The starting design is a nanobody with no reliably predicted pose on its target, a DUF861 domain-containing protein from Rhodobacterales. All structures and binding outcomes here come from computed models, not measurements.

Target: MAARFFALDPHGPQGGIQPGSSIDIANVLSGTPNERSASFASLGARFDVGIFVSDAYEERIDDYPVFEVMVILDGHATAESDDGVVTALEPGRVYLLEPGWSGTWRQSEAVRKFTVVFQP

Starting nanobody: QVQLVETGGGLVQPGGSLKLSCAASGSIVRIYLMGWYRQAPGKQRELVATMNFKGFTASEDSVKGRFTISRDNAKNTVYLQMNSLKPEDTAVYYCNADRGYGKGGDYWGQGTQVTVSS

A model of the two together, with the target as the first chain:
């Protein structure tokens, strides 16, 4: 496969955004996420660049498995660590979620984001 | 500790189909990577297909278009749908779980035999 240099379309790859299943319904505290997502690129199982879209919802997260960079395109969310630190997620801002993180994700509105996942 | 049990293997004629199941002892949603590997007699174990925790999949070129990995989070089960089977697909198929960074490595099932023969 030839190497590529290309822009990530904020509305998804050419095949569109499809229903996803990365959110465990058992951990949903409120709302209905209606997750949709797509991958732009992967390198083996260690690296993935994608787009995620979800409706308002809240979720408990235990022991996140990977490094994840989030680029917020639309909407707002908060992440409250178990140790009490609250991070506000806003459009145009970039965030890093590290492996082992536990806390509560809260979205009062739809959110659209790019994600970069890395497992060293 | 995650325990994995593969089922669904068997004898099938060329062109046939099988669906393998891998039942996990706990939730699979946050497992970083679930995968199917296979090992034919006298060969090294090779990757067949993977699904990361975001639900994105990849597969080896030799099975692309014929094999599909999927999951059912409610049943803690990952599947491998195998279509258009060929004699060269004959192998023991293993399920693998990589729980992610700093989690003490991979977990493997004991395997299920798939034999494609007339």

Numbering runs sequentially along each chain, not by an antibody scheme. Every swap is in the binder, whose binding loops are CDR1, CDR2 and CDR3. Each mutant is compared with the parent sequence, the best design so far.

## Mutant 1

Problem: N52D turns a CDR2 amide, whose partners are unknown, into an acid. Does the charge help?

Solution: Predicted affinity is lower, and the swap is dropped. No dependable pose emerges to explain why.

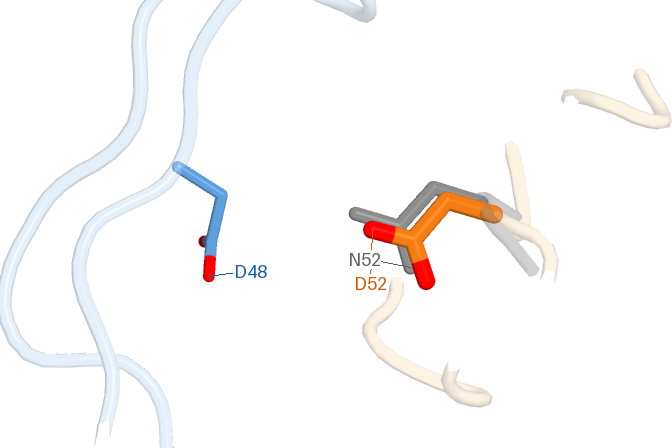
N52D is shown with target D48, with the old side chain gray, the new one orange and the target blue. Dashes in these pictures mark polar contacts in a single prediction; the text follows the consensus of the predictions, so the two can differ.

## Mutant 2

Problem: Y32V in CDR1, with K54E and F56M in CDR2, removes two rings and reverses a charge. What follows?

Solution: The mutant underperforms in silico. Its placement stays uncertain, and no single swap can be blamed.

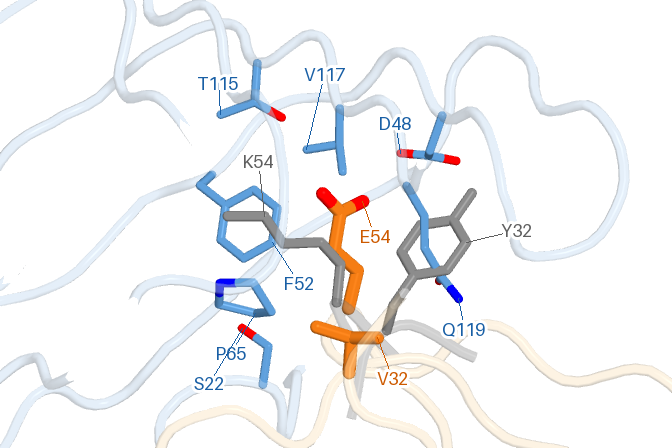
Y32V and K54E appear with target residues including S22, F52, P65 and Q119.

## Mutant 3

Problem: How does CDR3 respond when G100D gives a flexible glycine an acidic side chain?

Solution: Predicted affinity falls. The loop may need glycine's freedom, though there are no trustworthy contacts to check.

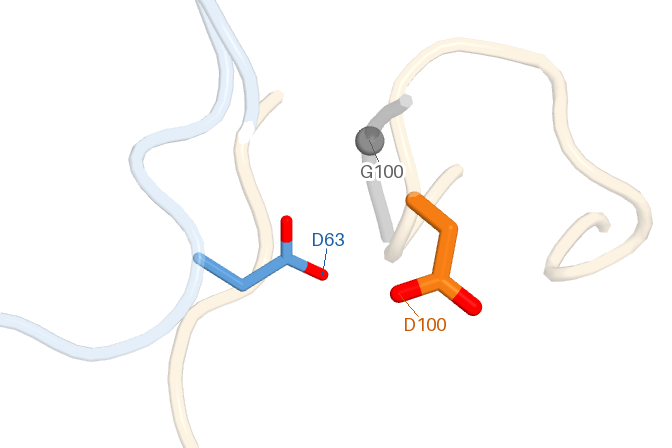
G100D is shown with target D63, the old binder overlaid on the new pose.

## Mutant 4

Problem: N52F and F56W add aromatic bulk to CDR2, while R99G strips a side chain from CDR3. Is that a useful trade?

Solution: It underperforms the parent sequence in silico. With the pose unresolved, the cause is unclear.

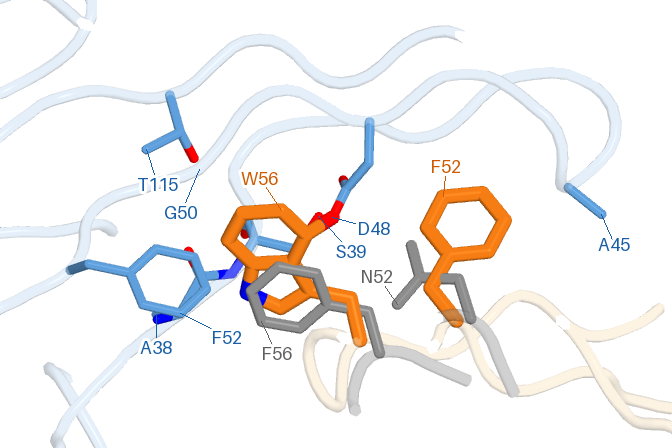
F56W and N52F appear with target residues including A38, S39, A45 and D48.

## Mutant 5

Problem: L33V shortens a hydrophobic CDR1 side chain. Does one carbon matter?

Solution: Predicted affinity is about the same, and the pose remains unsettled. The parent sequence keeps leucine.

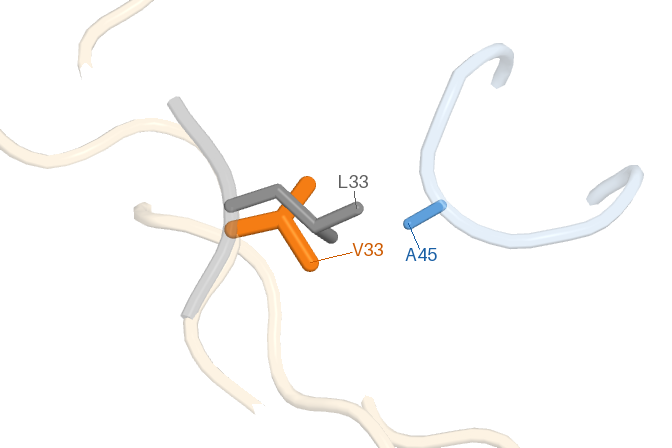
L33V is shown with target A45.

## Mutant 6

Problem: R30S, K54L and R99E take a positive charge from each loop and add an acid to CDR3. Which way does the prediction move?

Solution: Toward lower predicted affinity. No credible interface shows which swap is responsible.

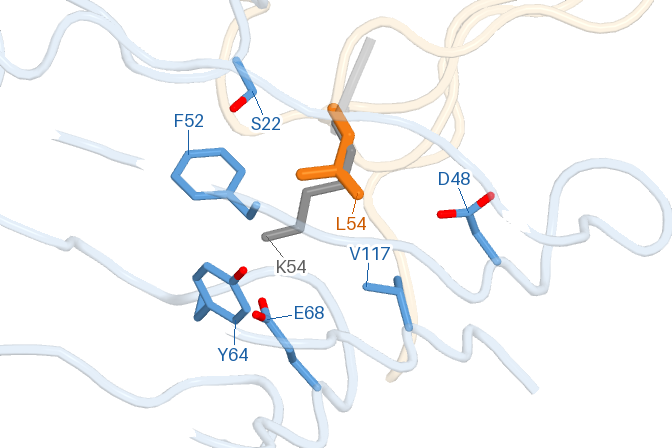
K54L appears with target residues including S22, F52, Y64 and E68.

## Mutant 7

Problem: V29A trims CDR1, Y32R adds charge there, and F53P constrains the CDR2 backbone. What is the net effect?

Solution: This mutant underperforms in silico and has no clear placement. Losing two aromatic rings might contribute.

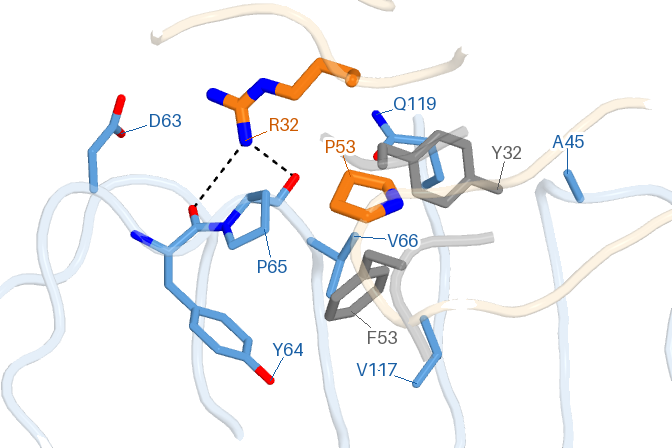
Y32R and F53P appear with target residues including D63, Y64, P65 and V66.

## Mutant 8

Problem: What happens when R30N replaces a long, charged CDR1 side chain with a short amide?

Solution: Predicted affinity holds roughly level, still without a firm pose. The charge seems dispensable at this stage, but the swap is not kept.

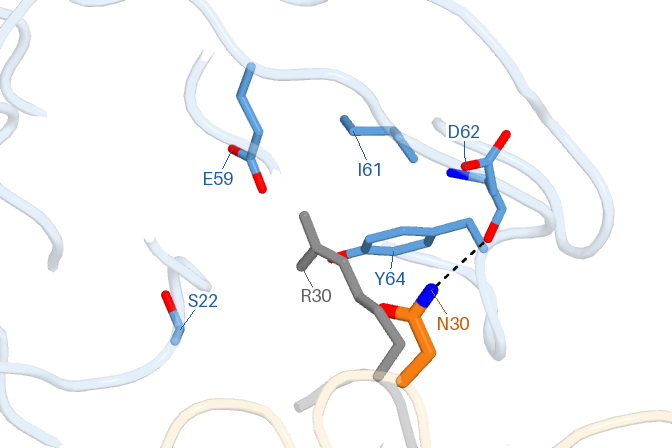
R30N is shown with target S22, E59, I61, D62 and Y64.

## Mutant 9

Problem: Y32F removes a hydroxyl, while F53R and Y101N exchange rings for polar groups. Do the loops benefit?

Solution: Predicted affinity is lower. Lost aromatic surface is a possible cause, with no reliable contacts to confirm it.

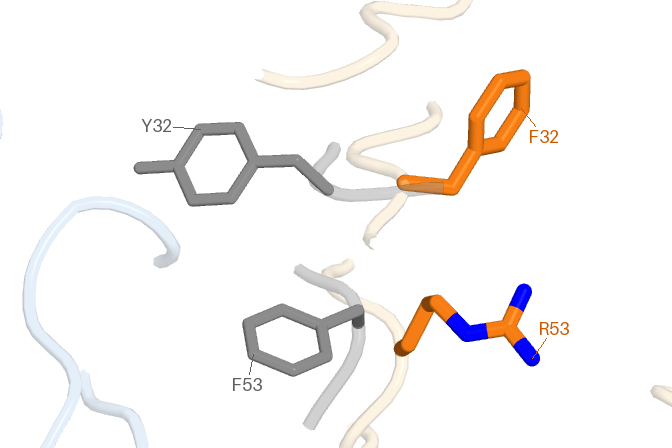
Y32F and F53R are shown with the old binder overlaid on the new pose and no target residue near enough to draw.

## Mutant 10

Problem: K54L and R99E return, now with the polar CDR1 swap I28T. How does this set fare?

Solution: It roughly ties in silico, finds no definite pose and is set aside. Comparison with mutant 6 suggests that R30S costs something there, or that I28T compensates here.

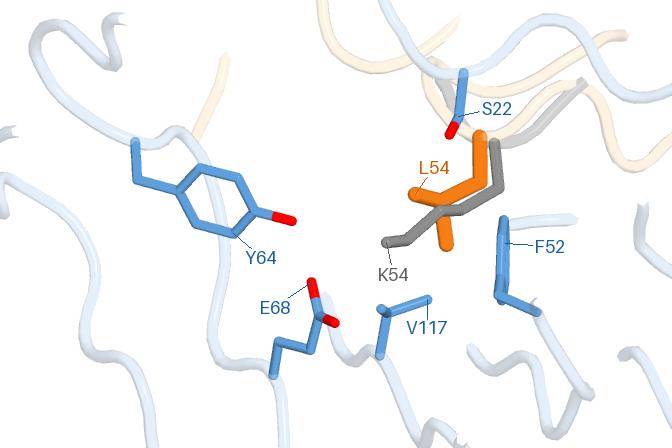
K54L is shown with target S22, F52, Y64, E68 and V117.

## Mutant 11

Problem: Y32L removes a CDR1 ring, while F53Y and F56Y add hydroxyls to CDR2. Is anything gained?

Solution: The combination underperforms in silico. Its contacts are too uncertain to supply a reason.

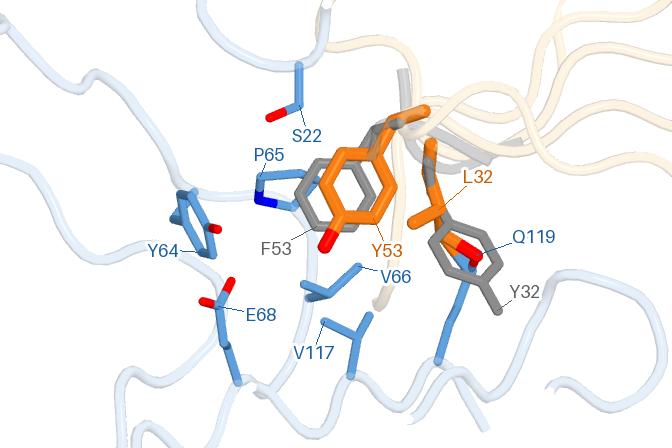
F53Y and Y32L appear with target residues including Y64, P65, V66 and Q119.

## Mutant 12

Problem: Y101W enlarges an aromatic side chain in CDR3. Does the extra surface count?

Solution: Predicted affinity is essentially unchanged and the placement is still doubtful, so tyrosine stays.

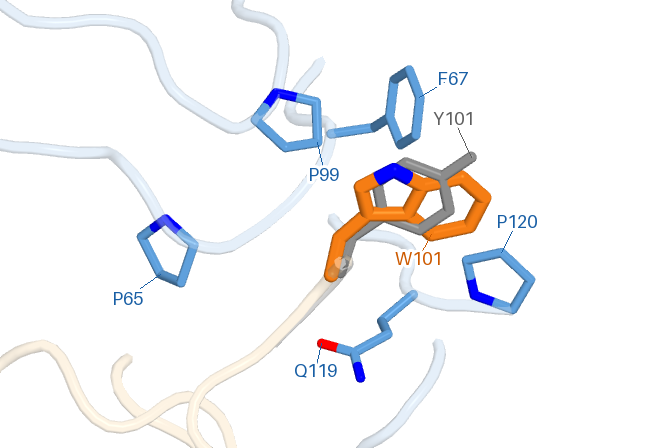
Y101W is shown with target P65, F67, P99, Q119 and P120.

## Mutant 13

Problem: R30S, K54N and F56V shrink side chains across CDR1 and CDR2. Is smaller better?

Solution: Predicted affinity drops, with no convincing pose to interpret. The starting design remains the parent sequence.

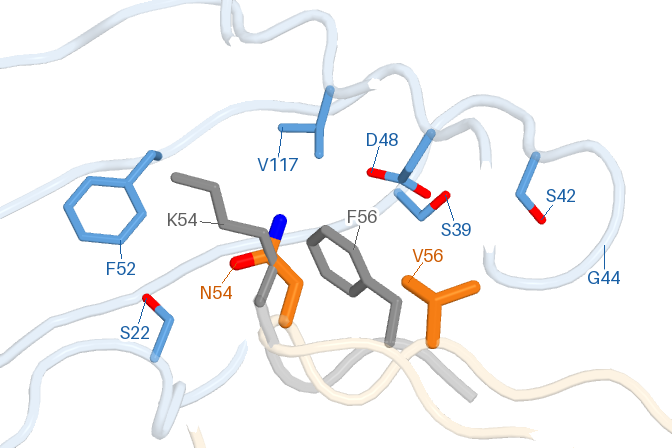
F56V and K54N appear with target residues including S22, S39, D48 and F52.

## Mutant 14

Problem: I31T and L33Y bring hydroxyls to CDR1, and K54R exchanges one CDR2 base for another. None of the old residues has known partners. What do you expect?

Solution: Predicted affinity is far higher, and this mutant becomes the parent sequence.

A defined pose now appears. Binder T31 rests against target P65 and makes a backbone hydrogen bond to target Q119. Binder Y33 lies against target A45, R46 and Q119 and hydrogen-bonds to the backbone of G44. Binder R54 forms a salt bridge with target E68, hydrogen-bonds to S22 and touches F52, although the target's positive K113 is close.

Tyrosine plausibly supplies a hydrogen bond that leucine's side chain cannot, and arginine's broad tip may engage more partners than lysine's. Because the swaps arrive together, none earns the credit alone.

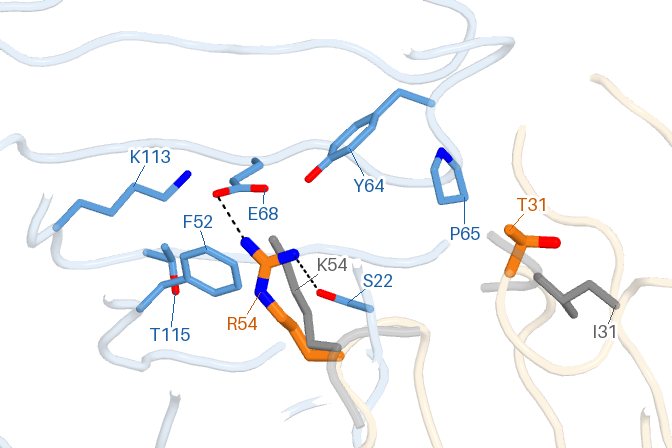
K54R and I31T appear with target residues including S22, F52, P65, E68 and K113.

## Mutant 15

Problem: Binder F56 in CDR2 sits against target S37, A38, S39 and D48. What does F56H, a smaller and more polar ring, do there?

Solution: It outperforms the parent sequence in silico and is carried forward.

H56 keeps contact with target A38, S39 and D48 and adds hydrogen bonds to S37 and D48. Nearby, binder N52 gains a hydrogen bond to target D48, and binder R54 meets target S37. Histidine probably suits this polar patch because it retains a flat ring while offering nitrogens to the hydroxyl and carboxylate.

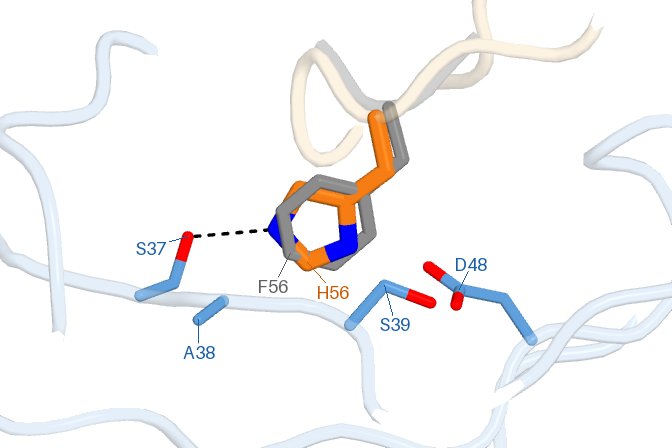
F56H is shown with target S37, A38, S39 and D48.

## Mutant 16

Problem: Binder D98 in CDR3 forms a salt bridge with target R46. How does D98Q, longer and uncharged, compare?

Solution: Predicted affinity is higher, and the swap is kept.

Q98 holds target R46 through a hydrogen bond instead. Binder R99 gains a hydrogen bond to the backbone of target D63 and contact with P65, while binder G100 pairs backbone to backbone with target P120. Glutamine's reach may let the loop settle into contacts that outweigh the lost salt bridge.

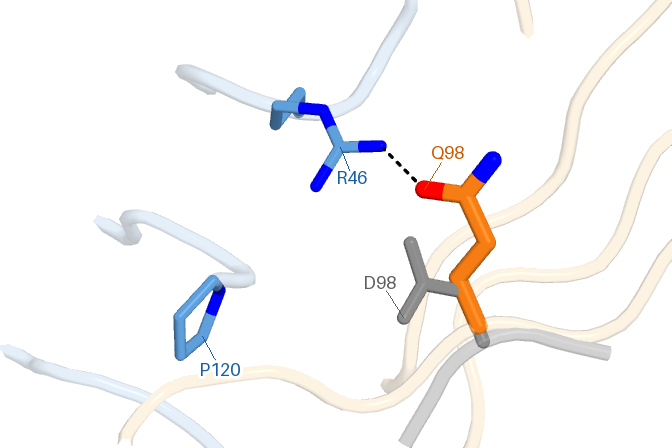
D98Q is shown with target R46 and P120.

## What the target wants

The best design overall carries I31T, L33Y, K54R, F56H and D98Q, and its predicted affinity is far higher than the starting design's.

Final nanobody: QVQLVETGGGLVQPGGSLKLSCAASGSIVRTYYMGWYRQAPGKQRELVATMNFRGHTASEDSVKGRFTISRDNAKNTVYLQMNSLKPEDTAVYYCNAQRGYGKGGDYWGQGTQVTVSS

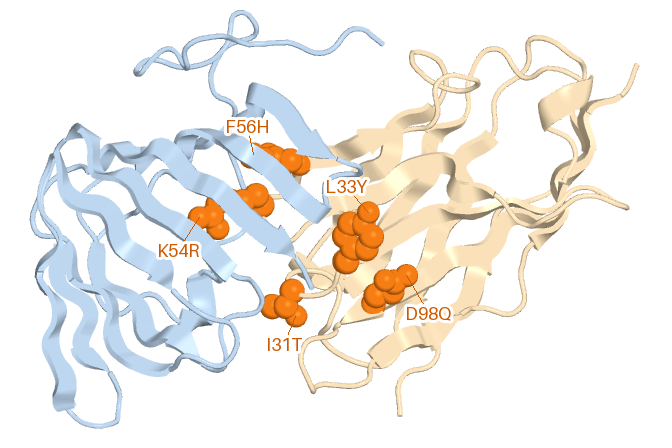
The whole final complex shows the target in pale blue and the binder in pale orange, with side chains that differ from the start as orange spheres.

The predictions favor side chains that combine packing with polar bonds. As a group, they favor a small threonine at binder position 31 against target P65, tyrosine at 33 along target G44 to R46, and arginine at 54 facing target E68. Single swaps support a hydrogen-bonding ring at 56, beside target S37 and D48, and a neutral amide at 98, beside target R46.

Unchanged residues carry much of the remaining modeled interface. The binder's aromatic F53 covers target Y64, P65 and V66, and its Y101 meets target F67, P99 and P120. Its basic R99 and K103 both pair with target D63, while its R30, R71 and N73 hydrogen-bond to the target's S21–S22 stretch.

In the starting design, the predictions disfavor aspartate at binder positions 52 and 100. The final pose hints at why: an acid at 52 would face target D48, and glycine at 100 may ease the backbone bond to target P120. Every mutant altering binder Y32 or F53 also underperforms in silico, though always with other swaps, so keeping those residues is a tentative preference.